# Nanobody mutations against an Acinetobacter alpha/beta hydrolase

Target, an alpha/beta hydrolase from an unclassified Acinetobacter: MPWIQKNAPAKVDSKKTVLLGSSLGGLSSAYLALENPNQISHVVPLSGSFWWQNAPTDLPNGMSKIIRDKTSQPKQHWFITANSYESSRNNNELSILETSPIVAADLKSKGHDVHYQSYIGGHSYAVWQVALQDALKHFFVHK

Starting nanobody, numbered sequentially along the chain: QVQLQESGGGLVQPGGSLRLSCAASGTITDDYHFGWYRQAPGKERELVASIGRSDFEYYAESVEGRFTISRDNVKNTLYLQMNSLKPEDTAMYYCRDISRRSWGQGTQVTVSS

Predicted structure:
Amino acid sequence: MPWIQKNAPAKVDSKKTVLLGSSLGGLSSAYLALENPNQISHVVPLSGSFWWQNAPTDLPNGMSKIIRDKTSQPKQHWFITANSYESSRNNNELSILETSPIVAADLKSKGHDVHYQSYIGGHSYAVWQVALQDALKHFFVHK
Amino acid sequence: QVQLQESGGGLVQPGGSLRLSCAASGTITDDYHFGWYRQAPGKERELVASIGRSDFEYYAESVEGRFTISRDNVKNTLYLQMNSLKPEDTAMYYCRDISRRSWGQGTQVTVSS
């Protein structure tokens, strides 16, 4: 069983709700967080499958369209990661390594608090365990 | 469709520097995501650096601290400053408008004694 499955919502205190997931769960976490901005305050997409291709011809991926179309959103806190060996496109136009910084840039342009972190490694829960610990330290331990 | 043309490649010794330029036929703005890719023989094109909305910069681990991406909206030009070049940086370098799916034709960078 993977250390981090798809979505693992966690509540840190009464005013903060963290939504997190890896791969397809990272994509779903991002989507759900943008659809529920008053309930989800912190988001951790780990190697998110942002290569999803339902995009207009002037946008690189479908998540870019979703972010663009959100015009008045409460600020959320994002920790977005991708791993150095996740450069495979697998019949998609863009890889995880390509799309993750794009999503970070799009979110930052909408006024979100965004941290992007790359790691050396592949598509594996061992790296995601380290990344999740770093995300929680970044959000909640002495800034 | 934005057309892109790279220049500034060449032969350089290890430890040297090059500055690549990418001239665009249209506006290079902070509304779109642009990148520099490279392709070594027998490998797929890999993203080296990108610059997106809000001037958000990304760098591949292998070049972080050595390469700098930038853009000049007045000159409609994207740049890649490459410092401390290594033989493994030898590749064809491509400019890309990632948002609008346009590629440049490439410029060769060769790092060799």

All structures and mutation effects described here come from computational prediction, not measurement.

Trial 1. R53→S replaces a CDR2 arginine that forms a salt bridge with target D106 and touches S109. Per the model, the mutation probably leaves recognition of the target intact, and the starting design remains the parent. The serine hydrogen-bonds to target R68 and D106 and contacts A105, while binder D31 and H33 gain bonds to R68. These may offset the lost salt bridge.

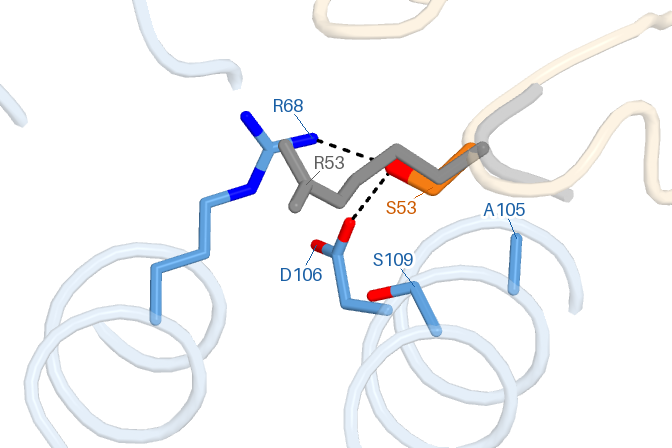
R53→S near target R68, D106 and S109, with the old side chain gray, the new one orange and target residues blue. Dashes in these pictures mark polar contacts in a single prediction; only those that persist from model to model count as bonds in the text.

Trial 2. S54→A alters a CDR2 serine that only grazes target K108 and S109. Predicted engagement of the target intensifies, and the variant becomes the parent. Alanine rests against both residues, probably because a methyl group settles onto this helix without the cost of stripping water from a hydroxyl.

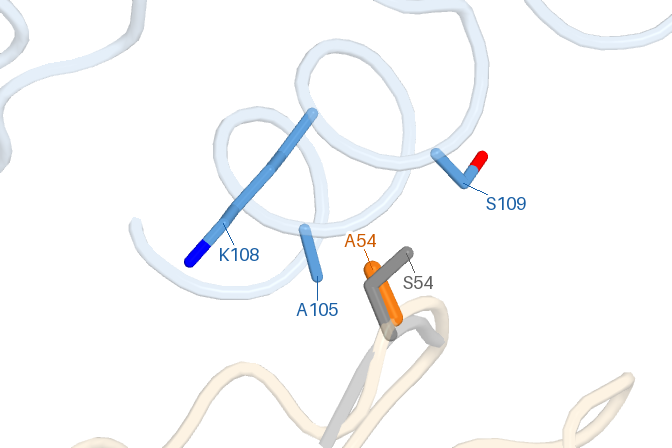
S54→A beside target A105, K108 and S109.

Trial 3. The mutations are D31→Y/H33→V/F56→L/R100→Y. Binder D31 has no steady contact, H33 touches target P60 and I102 and hydrogen-bonds to D106, F56 covers target P101, A104, A105 and Y116, and R100 meets target D58. Predicted affinity drops sharply, and the parent is kept. No reliable complex emerges. Losing the rings at binder positions 33 and 56 is a plausible cause, but no mutation is isolated.

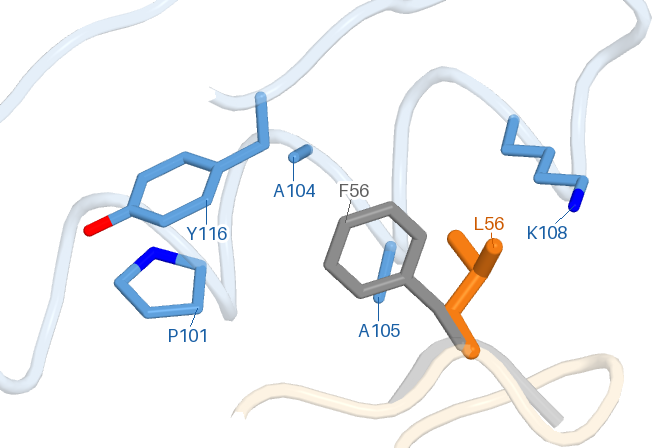
F56→L overlaid on the parent's pose, near target P101, A104, A105 and Y116.

Trial 4. Y58→A/R101→K changes a CDR2 tyrosine lying against target P101 and Y116 and a CDR3 arginine bonded to the backbone of target T57 and L59. The pair appears to enhance modeled binding and is carried forward. The pose shifts: alanine keeps the tyrosine's partners, lysine forms a salt bridge with target E93 and touches L94, and binder F56 trades target P101 for V114. Either the reduced bulk or the new charge pair could be responsible.

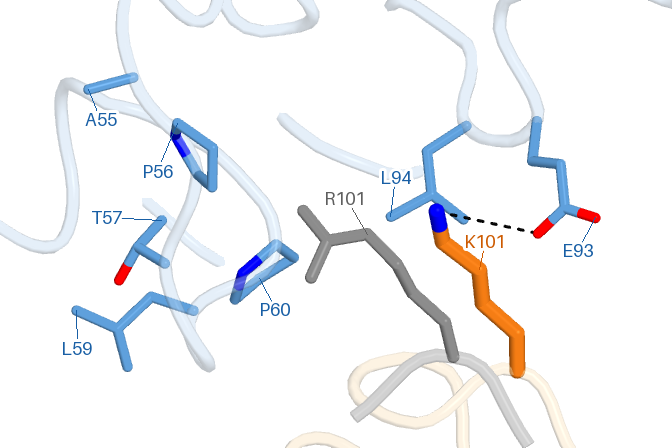
R101→K near target T57, L59, E93 and L94.

Trial 5. S99→T adds a methyl group to a CDR3 serine that brushes target P60. With it in place, the binder is predicted to match the parent, which stays. Threonine only skims target D58 and P60, suggesting a peripheral position, and binder E64 loses its hydrogen bond to target Q117 without evident cost.

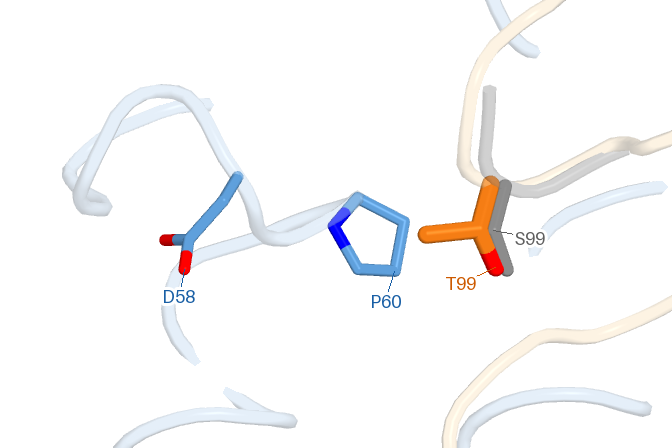
S99→T near target D58 and P60.

Trial 6. In R53→G/F56→Y, the arginine now lies against target R68, A105 and S109, and the phenylalanine against target A104, A105, K108, V114 and Y116. Per the model, the pair probably impairs recognition, so it is dropped. Glycine hardly reaches the helix, and binder A54 loses target S109. Tyrosine hydrogen-bonds to the backbone of target V114 and Y116, but this may not repay the lost packing.

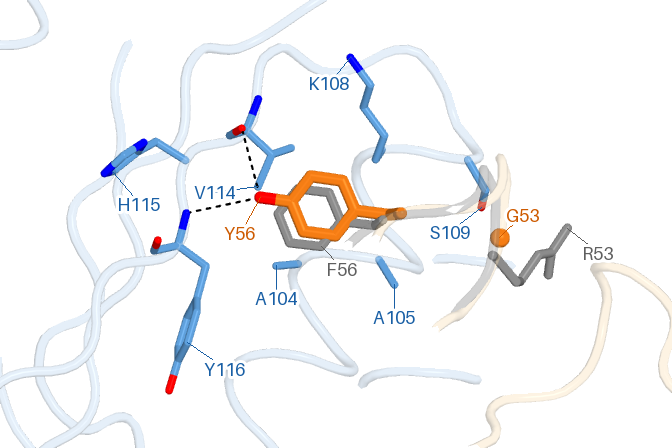
R53→G/F56→Y beside target A105, K108, S109, V114 and Y116.

Trial 7. The mutations are F34→M/E57→P/S99→T/K101→R. Binder F34 and E57 have no steady target contact, S99 is peripheral, and K101 pairs with target E93 and touches L94. Predicted engagement strengthens, and this variant becomes the parent. Arginine keeps target L94 and exchanges the salt bridge for a hydrogen bond to the N92 backbone. M34 and P57 make no steady contact, though they might influence the binder's loop shape. S99→T alone was neutral, so the gain probably involves the other mutations.

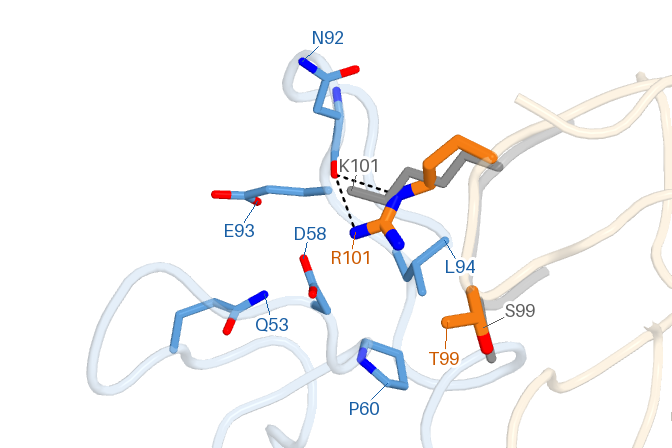
K101→R/S99→T near target D58, P60, N92, E93 and L94.

Trial 8. Y32→T/M34→L/P57→A/A58→V changes three binder residues that lack steady contacts, along with the alanine facing target P101 and Y116. Predicted affinity goes down, and the parent stands. Valine keeps the same partners, but binder Y59 and E61 lose their backbone hydrogen bonds to target S118, and A54 loses target K108. A looser hold on the strand containing S118 may explain the decline.

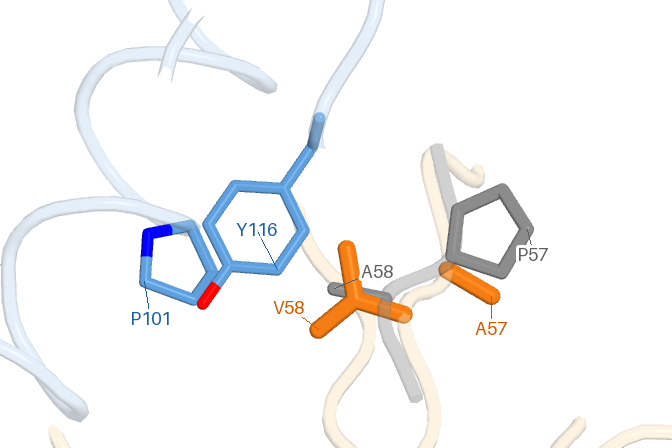
A58→V/P57→A near target P101 and Y116.

Trial 9. S50→N enlarges a CDR2 serine in slight contact with target P101. The mutation appears to impair modeled binding severely and is discarded. Asparagine presses against the proline, and binder E64 loses its bond to target Q117. That bond was dispensable in trial 5, so a likelier cause is a polar amide crowded against a nonpolar ring.

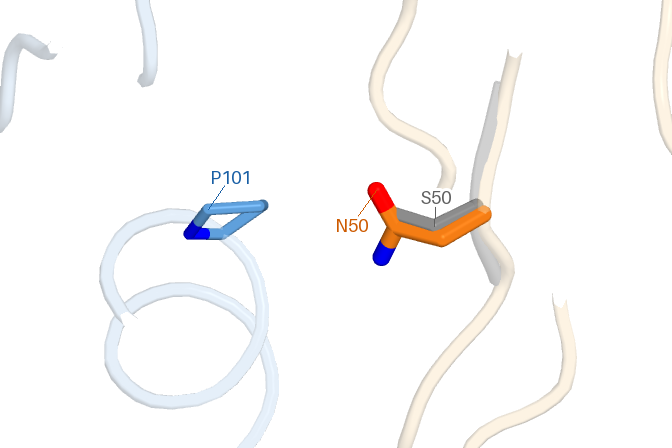
S50→N beside target P101.

Trial 10. D31→Y/Y59→R replaces a CDR1 aspartate that grazes target R68 and a CDR2 tyrosine whose backbone hydrogen-bonds to target S118. The variant is predicted to underperform the parent by a wide margin and is not kept. Y31 finds no steady partner, R59 only brushes S118, and binder E61 also loses its bond there, while R53 leaves target R68. As in trial 8, release of the strand may contribute.

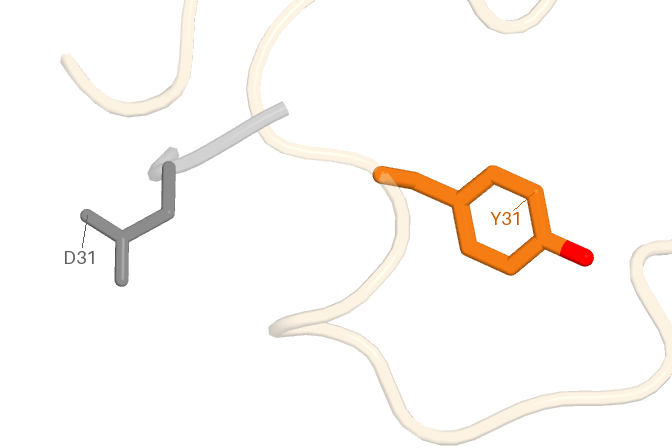
D31→Y with the parent overlaid on the new pose and no target residue close enough to draw.

Trial 11. The mutations are T29→S/D31→T/P57→K/T99→S. Binder T29 and P57 have no steady contact, D31 skims target R68, and T99 skims target D58 and P60. Per the model, the set probably weakens recognition, and the parent is retained. Each new residue behaves like the old one, and only the bond from binder E64 to target Q117 disappears. The contacts do not explain this result.

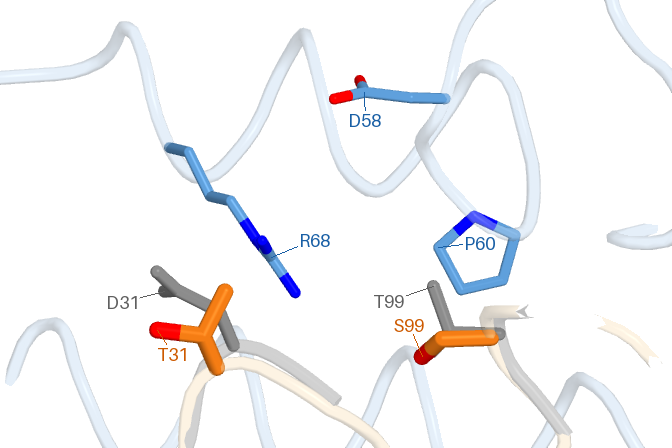
T99→S/D31→T near target D58, P60 and R68.

Trial 12. R53→Y puts an aromatic ring in place of the arginine that touches target A105 and S109 and sits close to the like-charged R68. Predicted engagement wanes markedly, leaving the parent in place. The pose shifts, and tyrosine contacts only R68. Binder D31 gains a salt bridge to R68, but A54 loses target K108 and S109, and H33 loses target I102. The rigid ring probably displaces the binder from the helix.

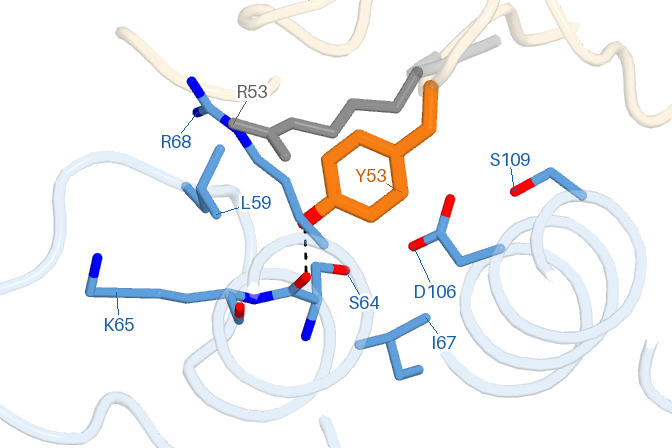
R53→Y with the parent overlaid on the new pose, near target R68, D106 and S109.

Trial 13. The mutations are S50→R/R53→N/F56→N/R96→G. Binder S50 borders target P101, R53 and F56 lie along the helix containing target A105, and R96 forms a salt bridge with target E98. Predicted affinity falls steeply, and the set is dropped. The model cannot place the binder with confidence. Added bulk, lost nonpolar surface and the missing charge pair could each contribute.

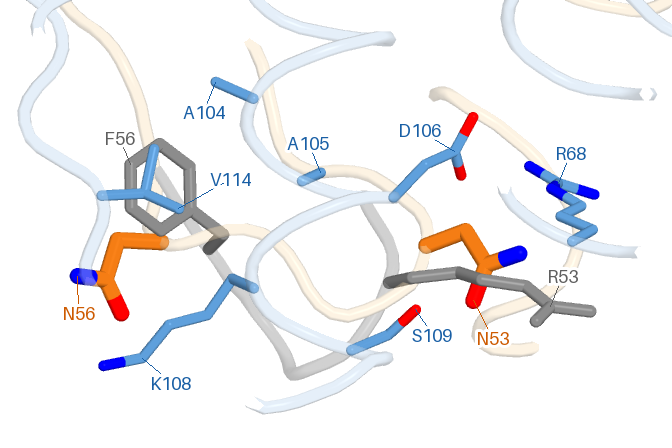
F56→N/R53→N overlaid on the parent's pose, near target R68, A105, K108 and V114.

Trial 14. In F56→Y/Y59→D/R96→Q/T99→V, the original residues respectively cover the patch around target A104 and Y116, bond to target S118, pair with target E98 and skim target P60. The combination appears to impair modeled binding greatly and is not carried forward. No dependable pose results. F56→Y still allowed a complex in trial 6, so suspicion falls on the other changes, particularly the loss of the E98 salt bridge.

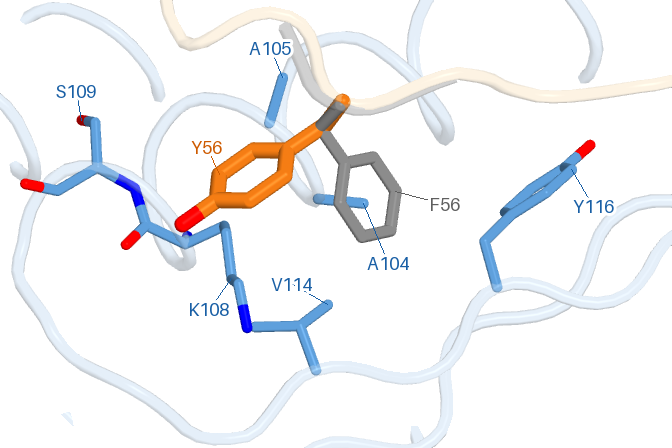
F56→Y overlaid on the parent's pose, near target A104, K108, V114 and Y116.

Trial 15. The mutations are H33→Y/R53→S/A54→D/A58→Y. Binder H33 touches target I102, R53 and A54 contact the helix around target S109, and A58 faces target P101 and Y116. The variant is predicted to perform about as well as the parent, which is kept. In a shifted pose, Y33 contacts target P60 and I102 and hydrogen-bonds to R68 and D106, S53 touches R68, and Y58 keeps the alanine's partners. D54 has no steady contact, and binder F56 leaves target A104, V114 and Y116. Gains in CDR1 may balance losses in CDR2.

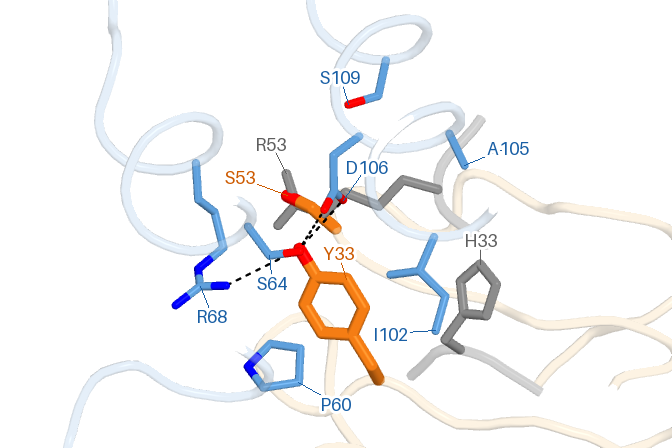
H33→Y/R53→S near target P60, R68, I102 and D106.

Trial 16. R53→D reverses the charge of the residue lying against target R68, A105 and S109. Per the model, this probably impairs recognition severely, and the parent remains. Aspartate hydrogen-bonds to S109 but sits near the acidic target D106 and does not pair with R68, while binder A54 loses target K108. Since neutral serine was tolerated in trial 1, repulsion from D106 is a likelier cause than the missing arginine.

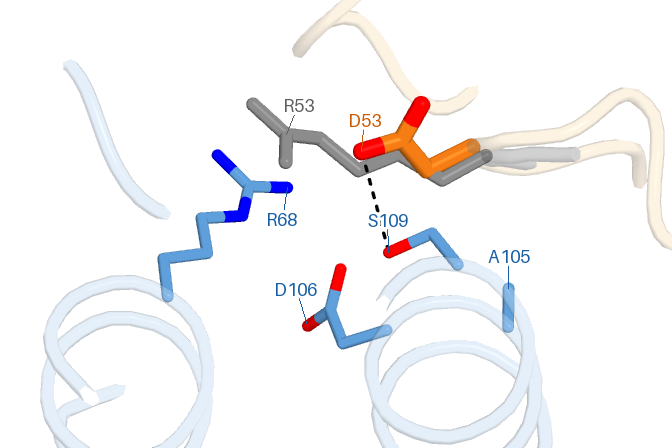
R53→D near target R68, D106 and S109.

Trial 17. F56→K/R101→M replaces the ring between target A104, K108 and Y116, and the arginine that bonds to target N92 and touches L94. Predicted engagement weakens drastically, and the pair is discarded. No credible complex is found. Lysine would put a positive charge on a largely nonpolar patch beside target K108, and methionine cannot reproduce the arginine's hydrogen bond, but the two effects cannot be separated.

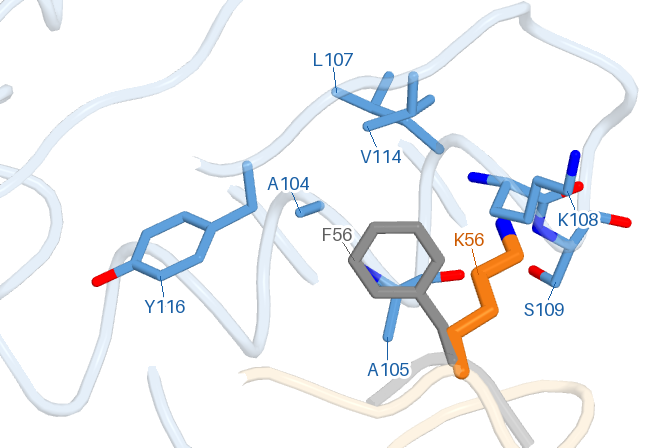
F56→K overlaid on the parent's pose, near target A104, K108, V114 and Y116.

Trial 18. S50→R places a long, charged side chain at the serine bordering target P101. Predicted affinity goes down sharply, and the parent is retained. The binder has no reliable placement, so this mutation alone could account for the result of trial 13. Together with S50→N, it suggests that little room is available beside the proline.

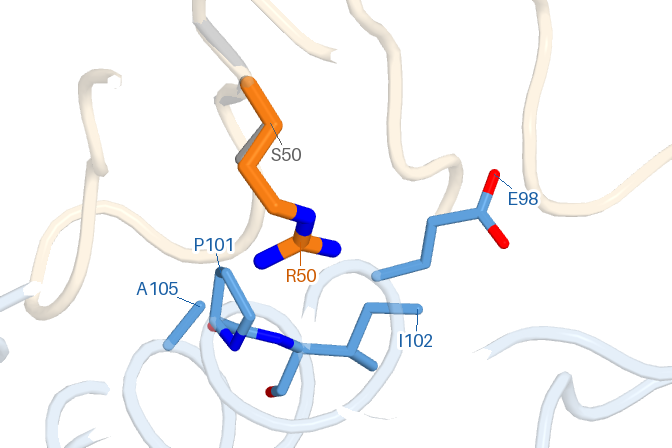
S50→R overlaid on the parent's pose, near target E98, P101, I102 and A105.

The best design overall comes from trial 7 and carries F34→M/S54→A/E57→P/Y58→A/S99→T. Its interface is modeled with confidence, and its predicted binding is far better than that of the starting design.

Final sequence: QVQLQESGGGLVQPGGSLRLSCAASGTITDDYHMGWYRQAPGKERELVASIGRADFPAYAESVEGRFTISRDNVKNTLYLQMNSLKPEDTAMYYCRDITRRSWGQGTQVTVSS

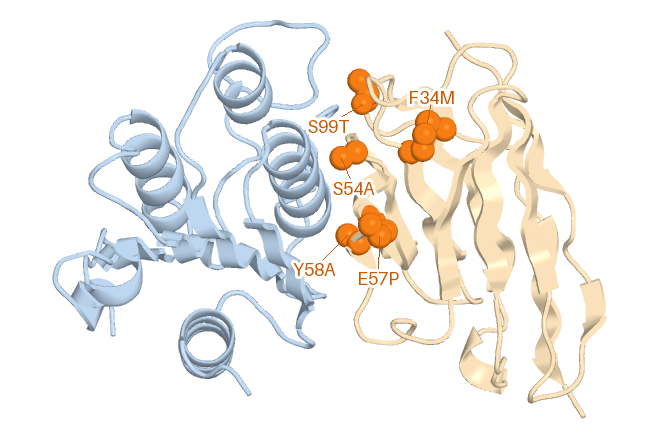
The final complex, with the target pale blue, the binder pale orange and side chains that differ from the start as orange spheres.

The predictions favor a binder that fits closely along the target helix from E98 to S109 and the neighboring strand from V114 to S118. Small side chains suit the close approaches: serine at binder position 50 beside target P101, and alanine at 54 against target K108 and S109, the only gain traced to a single mutation. Alanine also suffices at binder position 58, although tyrosine can be accommodated. Position 53 accepts arginine or serine, and position 33 reaches target I102 with histidine or, in a shifted pose, tyrosine.

The favored designs also keep binder F56 on the patch around target A104, A105 and Y116, and R96 paired with target E98, which binder Y37 and L47 also contact. Every variant replacing F56 or R96 fares worse in the model, though always with other mutations present. The backbones of binder Y59 and E61 hold target S118, while I98 and a basic residue at binder position 101 meet the loop around target L94.

The predictions argue against larger polar side chains at binder position 50, against aspartate or tyrosine at 53, and, less certainly, against changes that release target S118. New hydrogen bonds or salt bridges do not appear to compensate when the binder loses its fit on the helix.